# A nanobody against a HigA antitoxin

The binder covered a largely helical surface, with an adjoining loop, on a HigA-family addiction module antidote protein from Pseudidiomarina. The surface mixed aromatic, aliphatic and polar side chains.

Target sequence: MTKQFKPTIKRRIRHPGEIFKQQFIVRYNLKIQDAANKLHINRVQLSRFLNGHDAVTVTLARKLEVATNVSAEYWLNRQARFNLHEAQRQQHEVQAESLFG

Starting nanobody (VHH): EVQLVESGGGLVEAGGSLRLSCVASGLTSSIGAMAWFRQVPGQEREFVSHIILRAGWTYYADSVKGRFTISRDNAKNAMYLQMNELKPDDTAVYYCAAQRVGSGGLLDPSGYAFWGQGTQVTVSS

Modelled complex:
Amino acid sequence: MTKQFKPTIKRRIRHPGEIFKQQFIVRYNLKIQDAANKLHINRVQLSRFLNGHDAVTVTLARKLEVATNVSAEYWLNRQARFNLHEAQRQQHEVQAESLFG
Amino acid sequence: EVQLVESGGGLVEAGGSLRLSCVASGLTSSIGAMAWFRQVPGQEREFVSHIILRAGWTYYADSVKGRFTISRDNAKNAMYLQMNELKPDDTAVYYCAAQRVGSGGLLDPSGYAFWGQGTQVTVSS
Repeated sequence: MTKQFKPTIKRRIRHPGEIFKQQFIVRYNLKIQDAANKLHINRVQLSRFLNGHDAVTVTLARKLEVATNVSAEYWLNRQARFNLHEAQRQQHEVQAESLFG
Repeated sequence: EVQLVESGGGLVEAGGSLRLSCVASGLTSSIGAMAWFRQVPGQEREFVSHIILRAGWTYYADSVKGRFTISRDNAKNAMYLQMNELKPDDTAVYYCAAQRVGSGGLLDPSGYAFWGQGTQVTVSS
């Protein structure tokens, strides 16, 4: 049996909130208030996360693990990957020099 | 170090009901989710239903939605599958499976580290 959300080879880097929305809210037909209650966060905080406006904190990642059984590390790693992709897409330059000549 | 034992299978006429049980023992605090899969000889294991133990969220394959209900009893470390309105197509060996905390992959057999030996369900027409 194949997973419904198996991504294609050219998939975009999704914010962790979009992943949670698709794989849990939509898949399980959850009401937003019920998901917020299970996560012990208010509805506004959850809505901001689902829409990609708030980053995953360590605290939220741990709550997501309890609620979804998907590891906190997964959620934090997805956030980091999203952040790096967004910085590259926006062409933010950084100033640094090699520690090794 | 987690052992799962299924029971409750048997022969039943179409339209009938059965209740499967799965009792977990060993290091059960390491379990984050439990599921039922089923298998017909010559086919891969098919997802039936799961429950995420801490959140209580349940999910069902489309083929059983509305007819089967998964539940648990934390005091007994048990999970149940109430199977109503059984059809000949439900005939299979039913397996209980358990997933470690944090594993993910809730619909895929590869996400489950612990498996029971299975219980036969046969639905006659």

All structures and binding effects described here were computed, and none was measured. Numbering runs sequentially along each chain, without an antibody scheme. Every swap was made in the binder, and each mutant was compared with the baseline, the best design up to that point.

## 1. G32Q/Y59L/V101L/G102A

The first mutant carried G32Q/Y59L/V101L/G102A, and predicted binding worsened. In the baseline, Y59 lay against target R27 and Y28, the G102 backbone hydrogen-bonded to target N69 and S71, and G32 and V101 only grazed the surface. The mutant could not be placed reliably, and no single swap could be blamed.

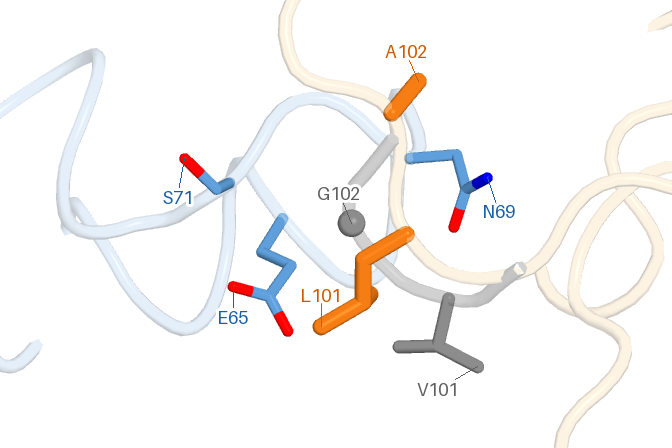
G102A and V101L overlaid on the earlier pose near target E65, N69 and S71, with old side chains gray, new ones orange and target residues blue. Throughout, dashed lines are the polar contacts of just the one model drawn; a bond that most other predictions lack is treated as absent in the text.

## 2. G104D

The predicted verdict on G104D was much weaker binding. G104, in CDR3, had made a backbone-to-backbone hydrogen bond with target N69. The mutant had no dependable pose. Glycine permits close approach and unusual backbone angles, and aspartate may have compromised either.

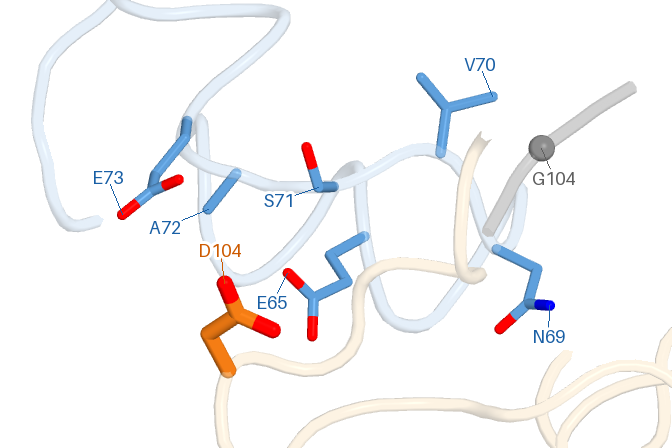
G104D overlaid on the earlier pose, with target E65, N69, V70, S71, A72 and E73.

## 3. A33H

When A33H was applied, predicted binding fell sharply. The small CDR1 alanine had just brushed target N69. The complex with histidine was uncertain, but a ring may have crowded the residue that CDR3 was gripping.

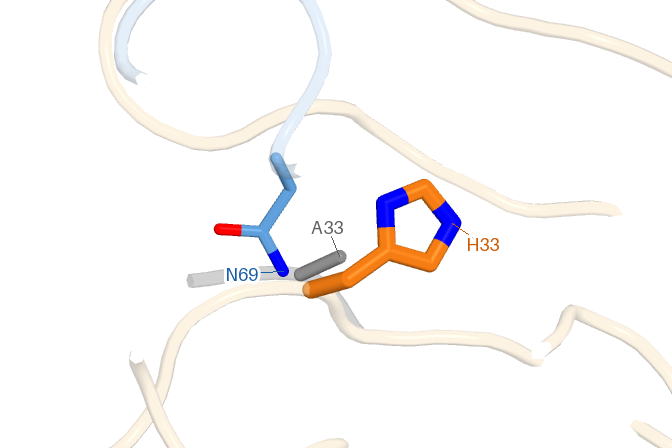
A33H overlaid on the earlier pose beside target N69.

## 4. G32S/R54L/G104D/L107F

Next came G32S/R54L/G104D/L107F, for which modelled binding worsened greatly. R54 had rested on target V66 and L107 on target R27, while G32 and G104 adjoined target N69. No reliable pose emerged. G104D had been very costly alone, so little could be learned about its companions.

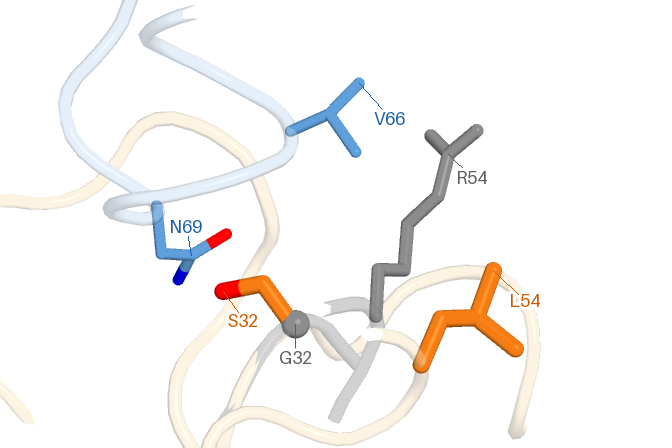
R54L and G32S overlaid on the earlier pose, with target V66 and N69.

## 5. G32L

For G32L, the computed verdict was a large loss of binding. The CDR1 glycine had made only glancing contact with target N69, and the leucine mutant could not be positioned with confidence. As at position 33, a light contact evidently did not guarantee spare room.

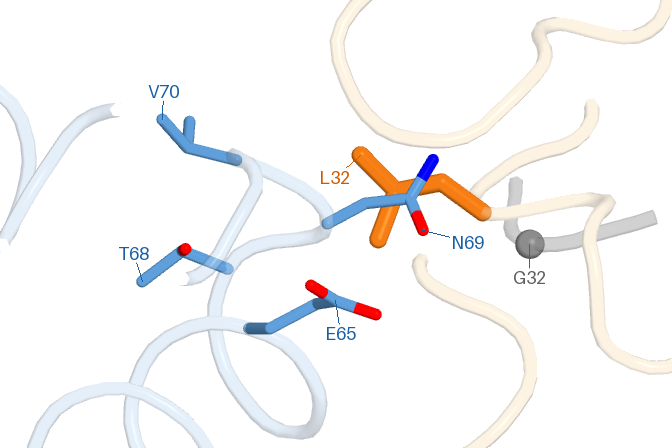
G32L overlaid on the earlier pose, with target E65, T68, N69 and V70.

## 6. A55S/V101A/S103A/D108A

With A55S/V101A/S103A/D108A applied, predicted binding rose, and this mutant became the baseline. In CDR2, S55 stayed against target A67, although the backbone hydrogen bond to target K38 was absent from this model. A101 still skimmed target N69, A103 kept the backbone bond to it, and position 108 had no lasting contact before or after. These contacts did not explain the gain, and no swap was isolated.

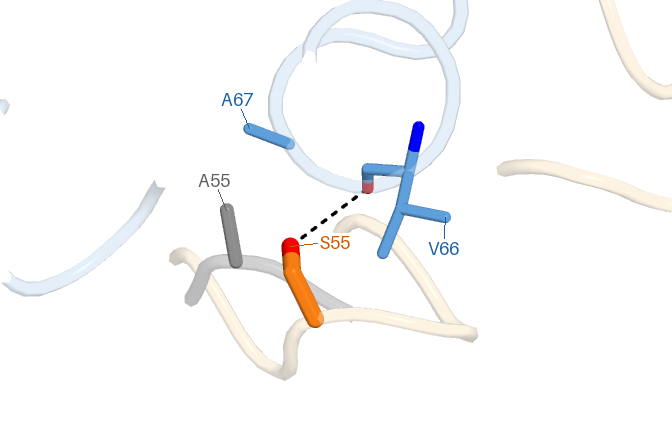
A55S beside target V66 and A67.

## 7. S55G/A101E/A103V/G104L

This mutant combined S55G/A101E/A103V/G104L, and predicted binding deteriorated badly. S55 had contacted target A67, A101 had brushed target N69, and A103 and G104 had bonded to the N69 backbone. The new pose was unresolved. Replacing G104 was a plausible cause, though the other swaps could have contributed.

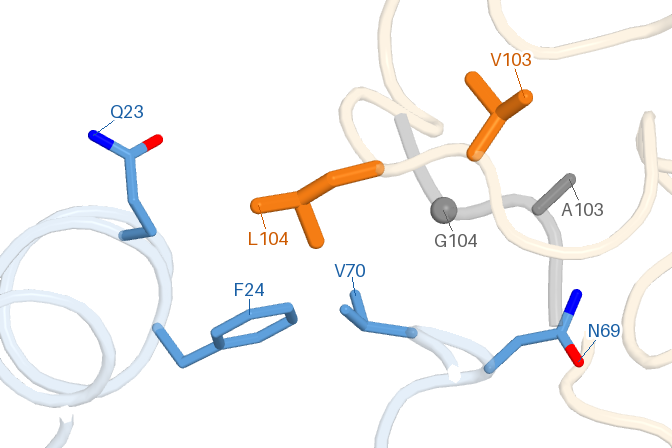
G104L and A103V overlaid on the earlier pose, with target Q23, F24, N69 and V70.

## 8. G104Q

The modelled verdict on G104Q was weaker binding. Glutamine reached target V70 and Y74, but positions 103 and 104 both lost their backbone bonds to target N69, while G102 gained one. The added side-chain contact apparently did not repay the disturbed backbone pairing.

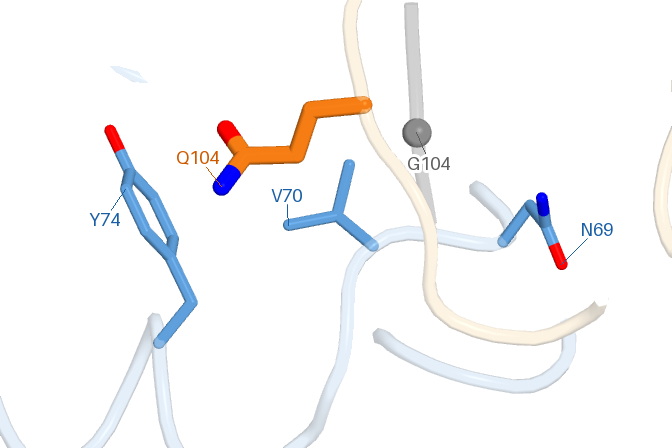
G104Q with target N69, V70 and Y74.

## 9. Y59V

Once Y59V was introduced, predicted binding dropped steeply. Valine still met target Y28, as tyrosine had, but binder H50 lost its hydrogen bond to Y28 and binder W57 lost contact with target F24. The tyrosine ring may have helped organize the surrounding CDR2 contacts.

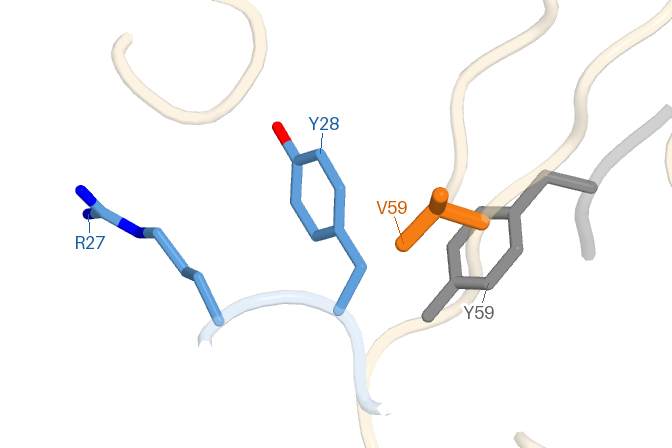
Y59V with target R27 and Y28.

## 10. L107I

The next swap was L107I, which improved predicted binding and was carried forward. Leucine had leaned on target R27, whereas isoleucine hardly reached it. Meanwhile binder I52 and W57 gained contact with target Y28, and binder L106 with target F24. Moving the side-chain branch may have let these neighbors settle against the aromatic patch.

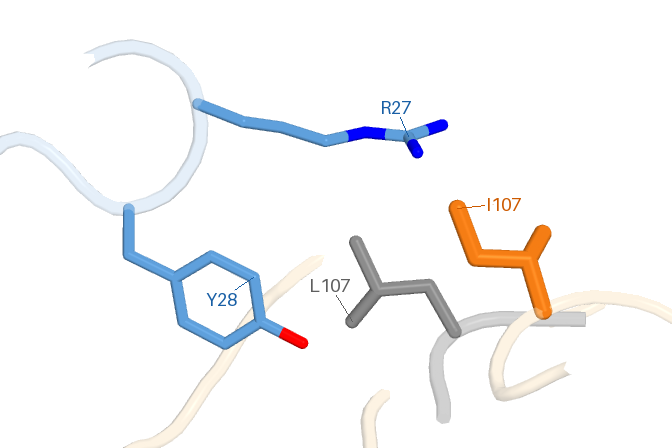
L107I with target R27 and Y28.

## 11. G102L

G102L received a predicted verdict of far weaker binding. Leucine pressed against target E65 and S71 and kept the backbone bond to target N69. However, glycine's backbone bond with S71 disappeared, as did the contact between binder L106 and target F24. Bulk seemed to unsettle CDR3 here.

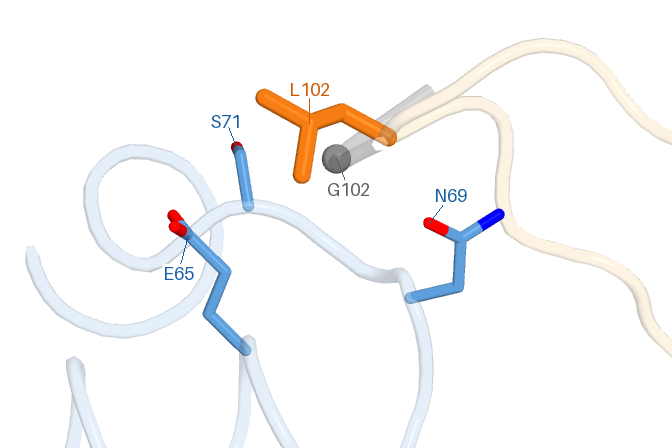
G102L with target E65, N69 and S71.

## 12. I52V/T58F/Y59V/G102S

When I52V/T58F/Y59V/G102S was applied, computed binding fell heavily. The pose shifted, with V52 leaving target Y28 for A67 and N69 while still touching T68. F58 made no persistent contact, V59 lost target R27, and S102 gained a hydrogen bond to target E65 but lost the one to S71. Despite new contacts elsewhere, the bond from binder H50 to target Y28 vanished, as with Y59V alone. Blame could not be divided among the swaps.

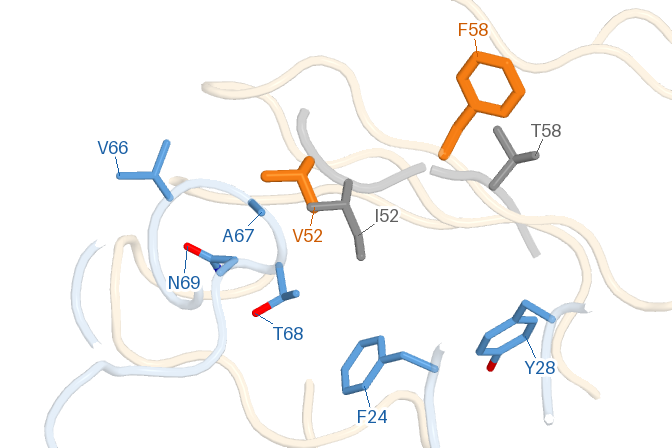
I52V and T58F with target F24, Y28, V66, A67, T68 and N69.

## 13. Y59S

This mutant carried Y59S, and predicted binding worsened. Tyrosine had spanned target R27 and Y28, but serine reached only Y28, and binder I52 traded Y28 for target A67. Together with the valine result, this suggested that the site needed the ring's breadth.

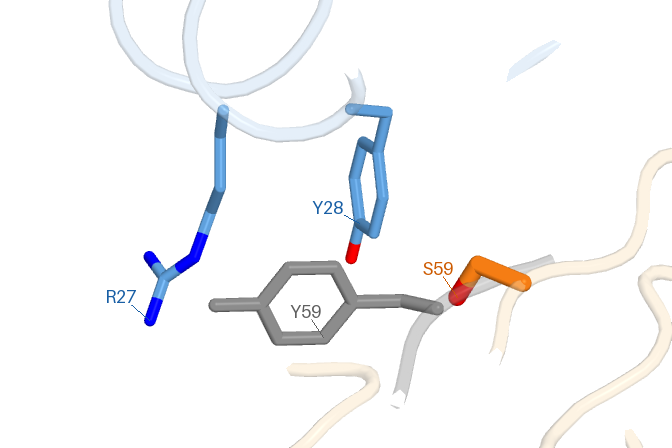
Y59S with target R27 and Y28.

## 14. S55Y

The computed verdict on S55Y was much poorer binding. In the current baseline, S55 nestled against target A67, hydrogen-bonded to that residue's backbone, and used its own backbone to bond to target K38. No trustworthy pose was found for tyrosine, which was probably too large for a site that had accepted alanine and serine.

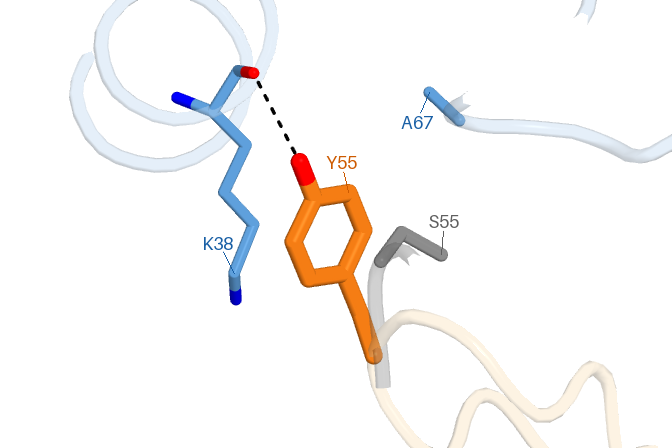
S55Y overlaid on the earlier pose, with target K38 and A67.

## 15. G102I

With G102I in place, predicted binding declined severely. The pose moved, and although isoleucine kept the backbone bond with target S71, both it and G104 lost their bonds to target N69. Leucine and isoleucine thus broke different bonds, consistent with a loop that accommodated bulk poorly at this position.

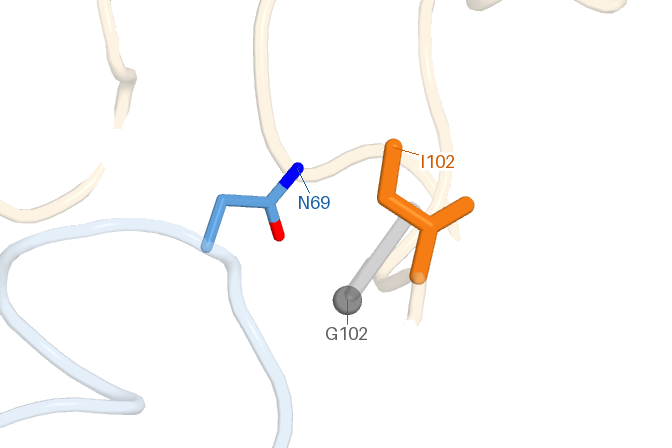
G102I near target N69, with the old binder overlaid on the new pose.

## 16. H50Y

Here the swap was H50Y, and modelled binding worsened greatly. The CDR2 histidine had both lain against target Y28 and hydrogen-bonded to it. The mutant's placement was uncertain, but the longer tyrosine may have been unable to reproduce that geometry.

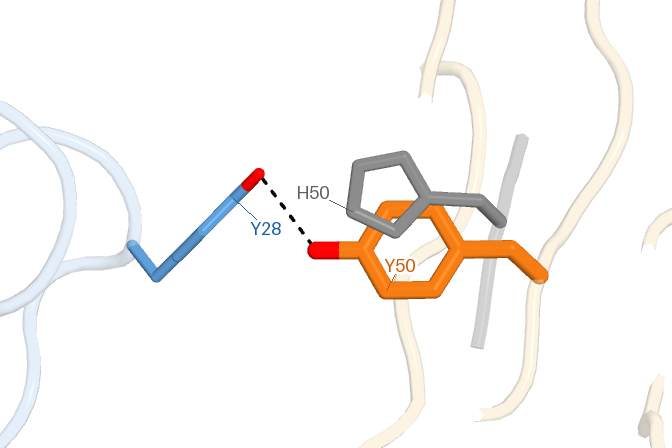
H50Y overlaid on the earlier pose beside target Y28.

## 17. A103Q

For A103Q, the predicted verdict was stronger binding, and the swap was kept. Glutamine preserved alanine's backbone bond with target N69 and added no recognizable contact, while binder L106 lost touch with target F24. The contacts left the gain unexplained.

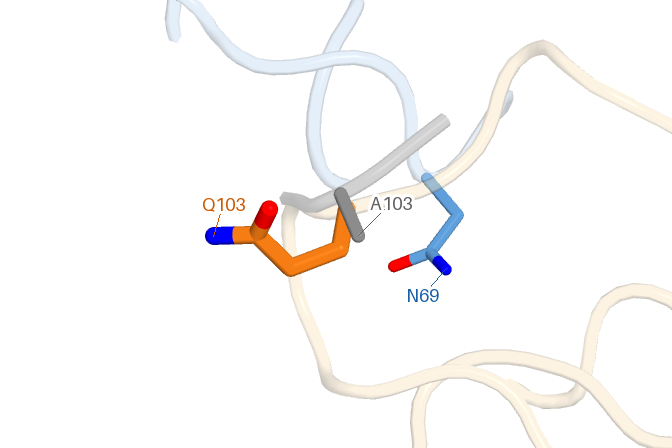
A103Q beside target N69.

## What the target wanted

The best design overall was mutant 17, which differed from the start by A55S/V101A/S103Q/L107I/D108A. Its predicted binding was far better, and its interface was modelled with confidence.

Final sequence: EVQLVESGGGLVEAGGSLRLSCVASGLTSSIGAMAWFRQVPGQEREFVSHIILRSGWTYYADSVKGRFTISRDNAKNAMYLQMNELKPDDTAVYYCAAQRAGQGGLIAPSGYAFWGQGTQVTVSS

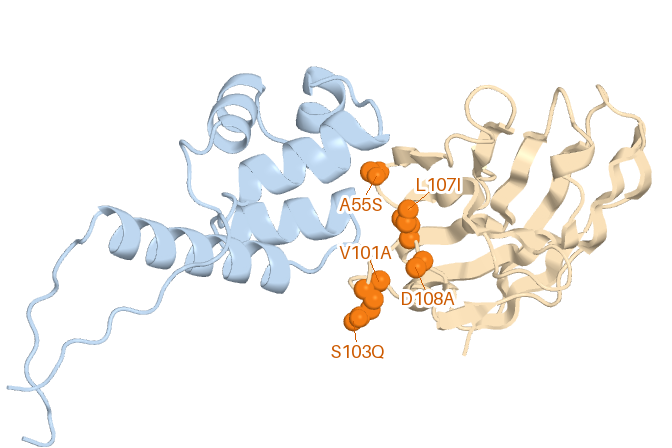
The whole final complex, with the target pale blue, the binder pale orange and side chains that differ from the start as orange spheres.

The predictions favored a CDR2 that covered the target's aromatic patch. Binder H50, I52, W57 and Y59 gathered around target Y28, with W57 also reaching F20, L30, A35, K38 and A67. Histidine was preferred to tyrosine at 50, and tyrosine to smaller residues at 59. W57 was never varied, so only its contacts argued for its importance. Position 55 suited a small residue, with serine hydrogen-bonding to target K38 and A67. Nearby in CDR3, isoleucine outperformed leucine at 107.

The other anchor was target N69, held by the side chain of binder Q99 and the backbones of R100, G102, Q103 and G104. Here the predictions favored glycine at 102 and 104, while 103 accepted serine, alanine or glutamine. They disfavored bulk at 32, 33 and 55, and new side-chain contacts gained at the expense of CDR3's backbone hydrogen bonds.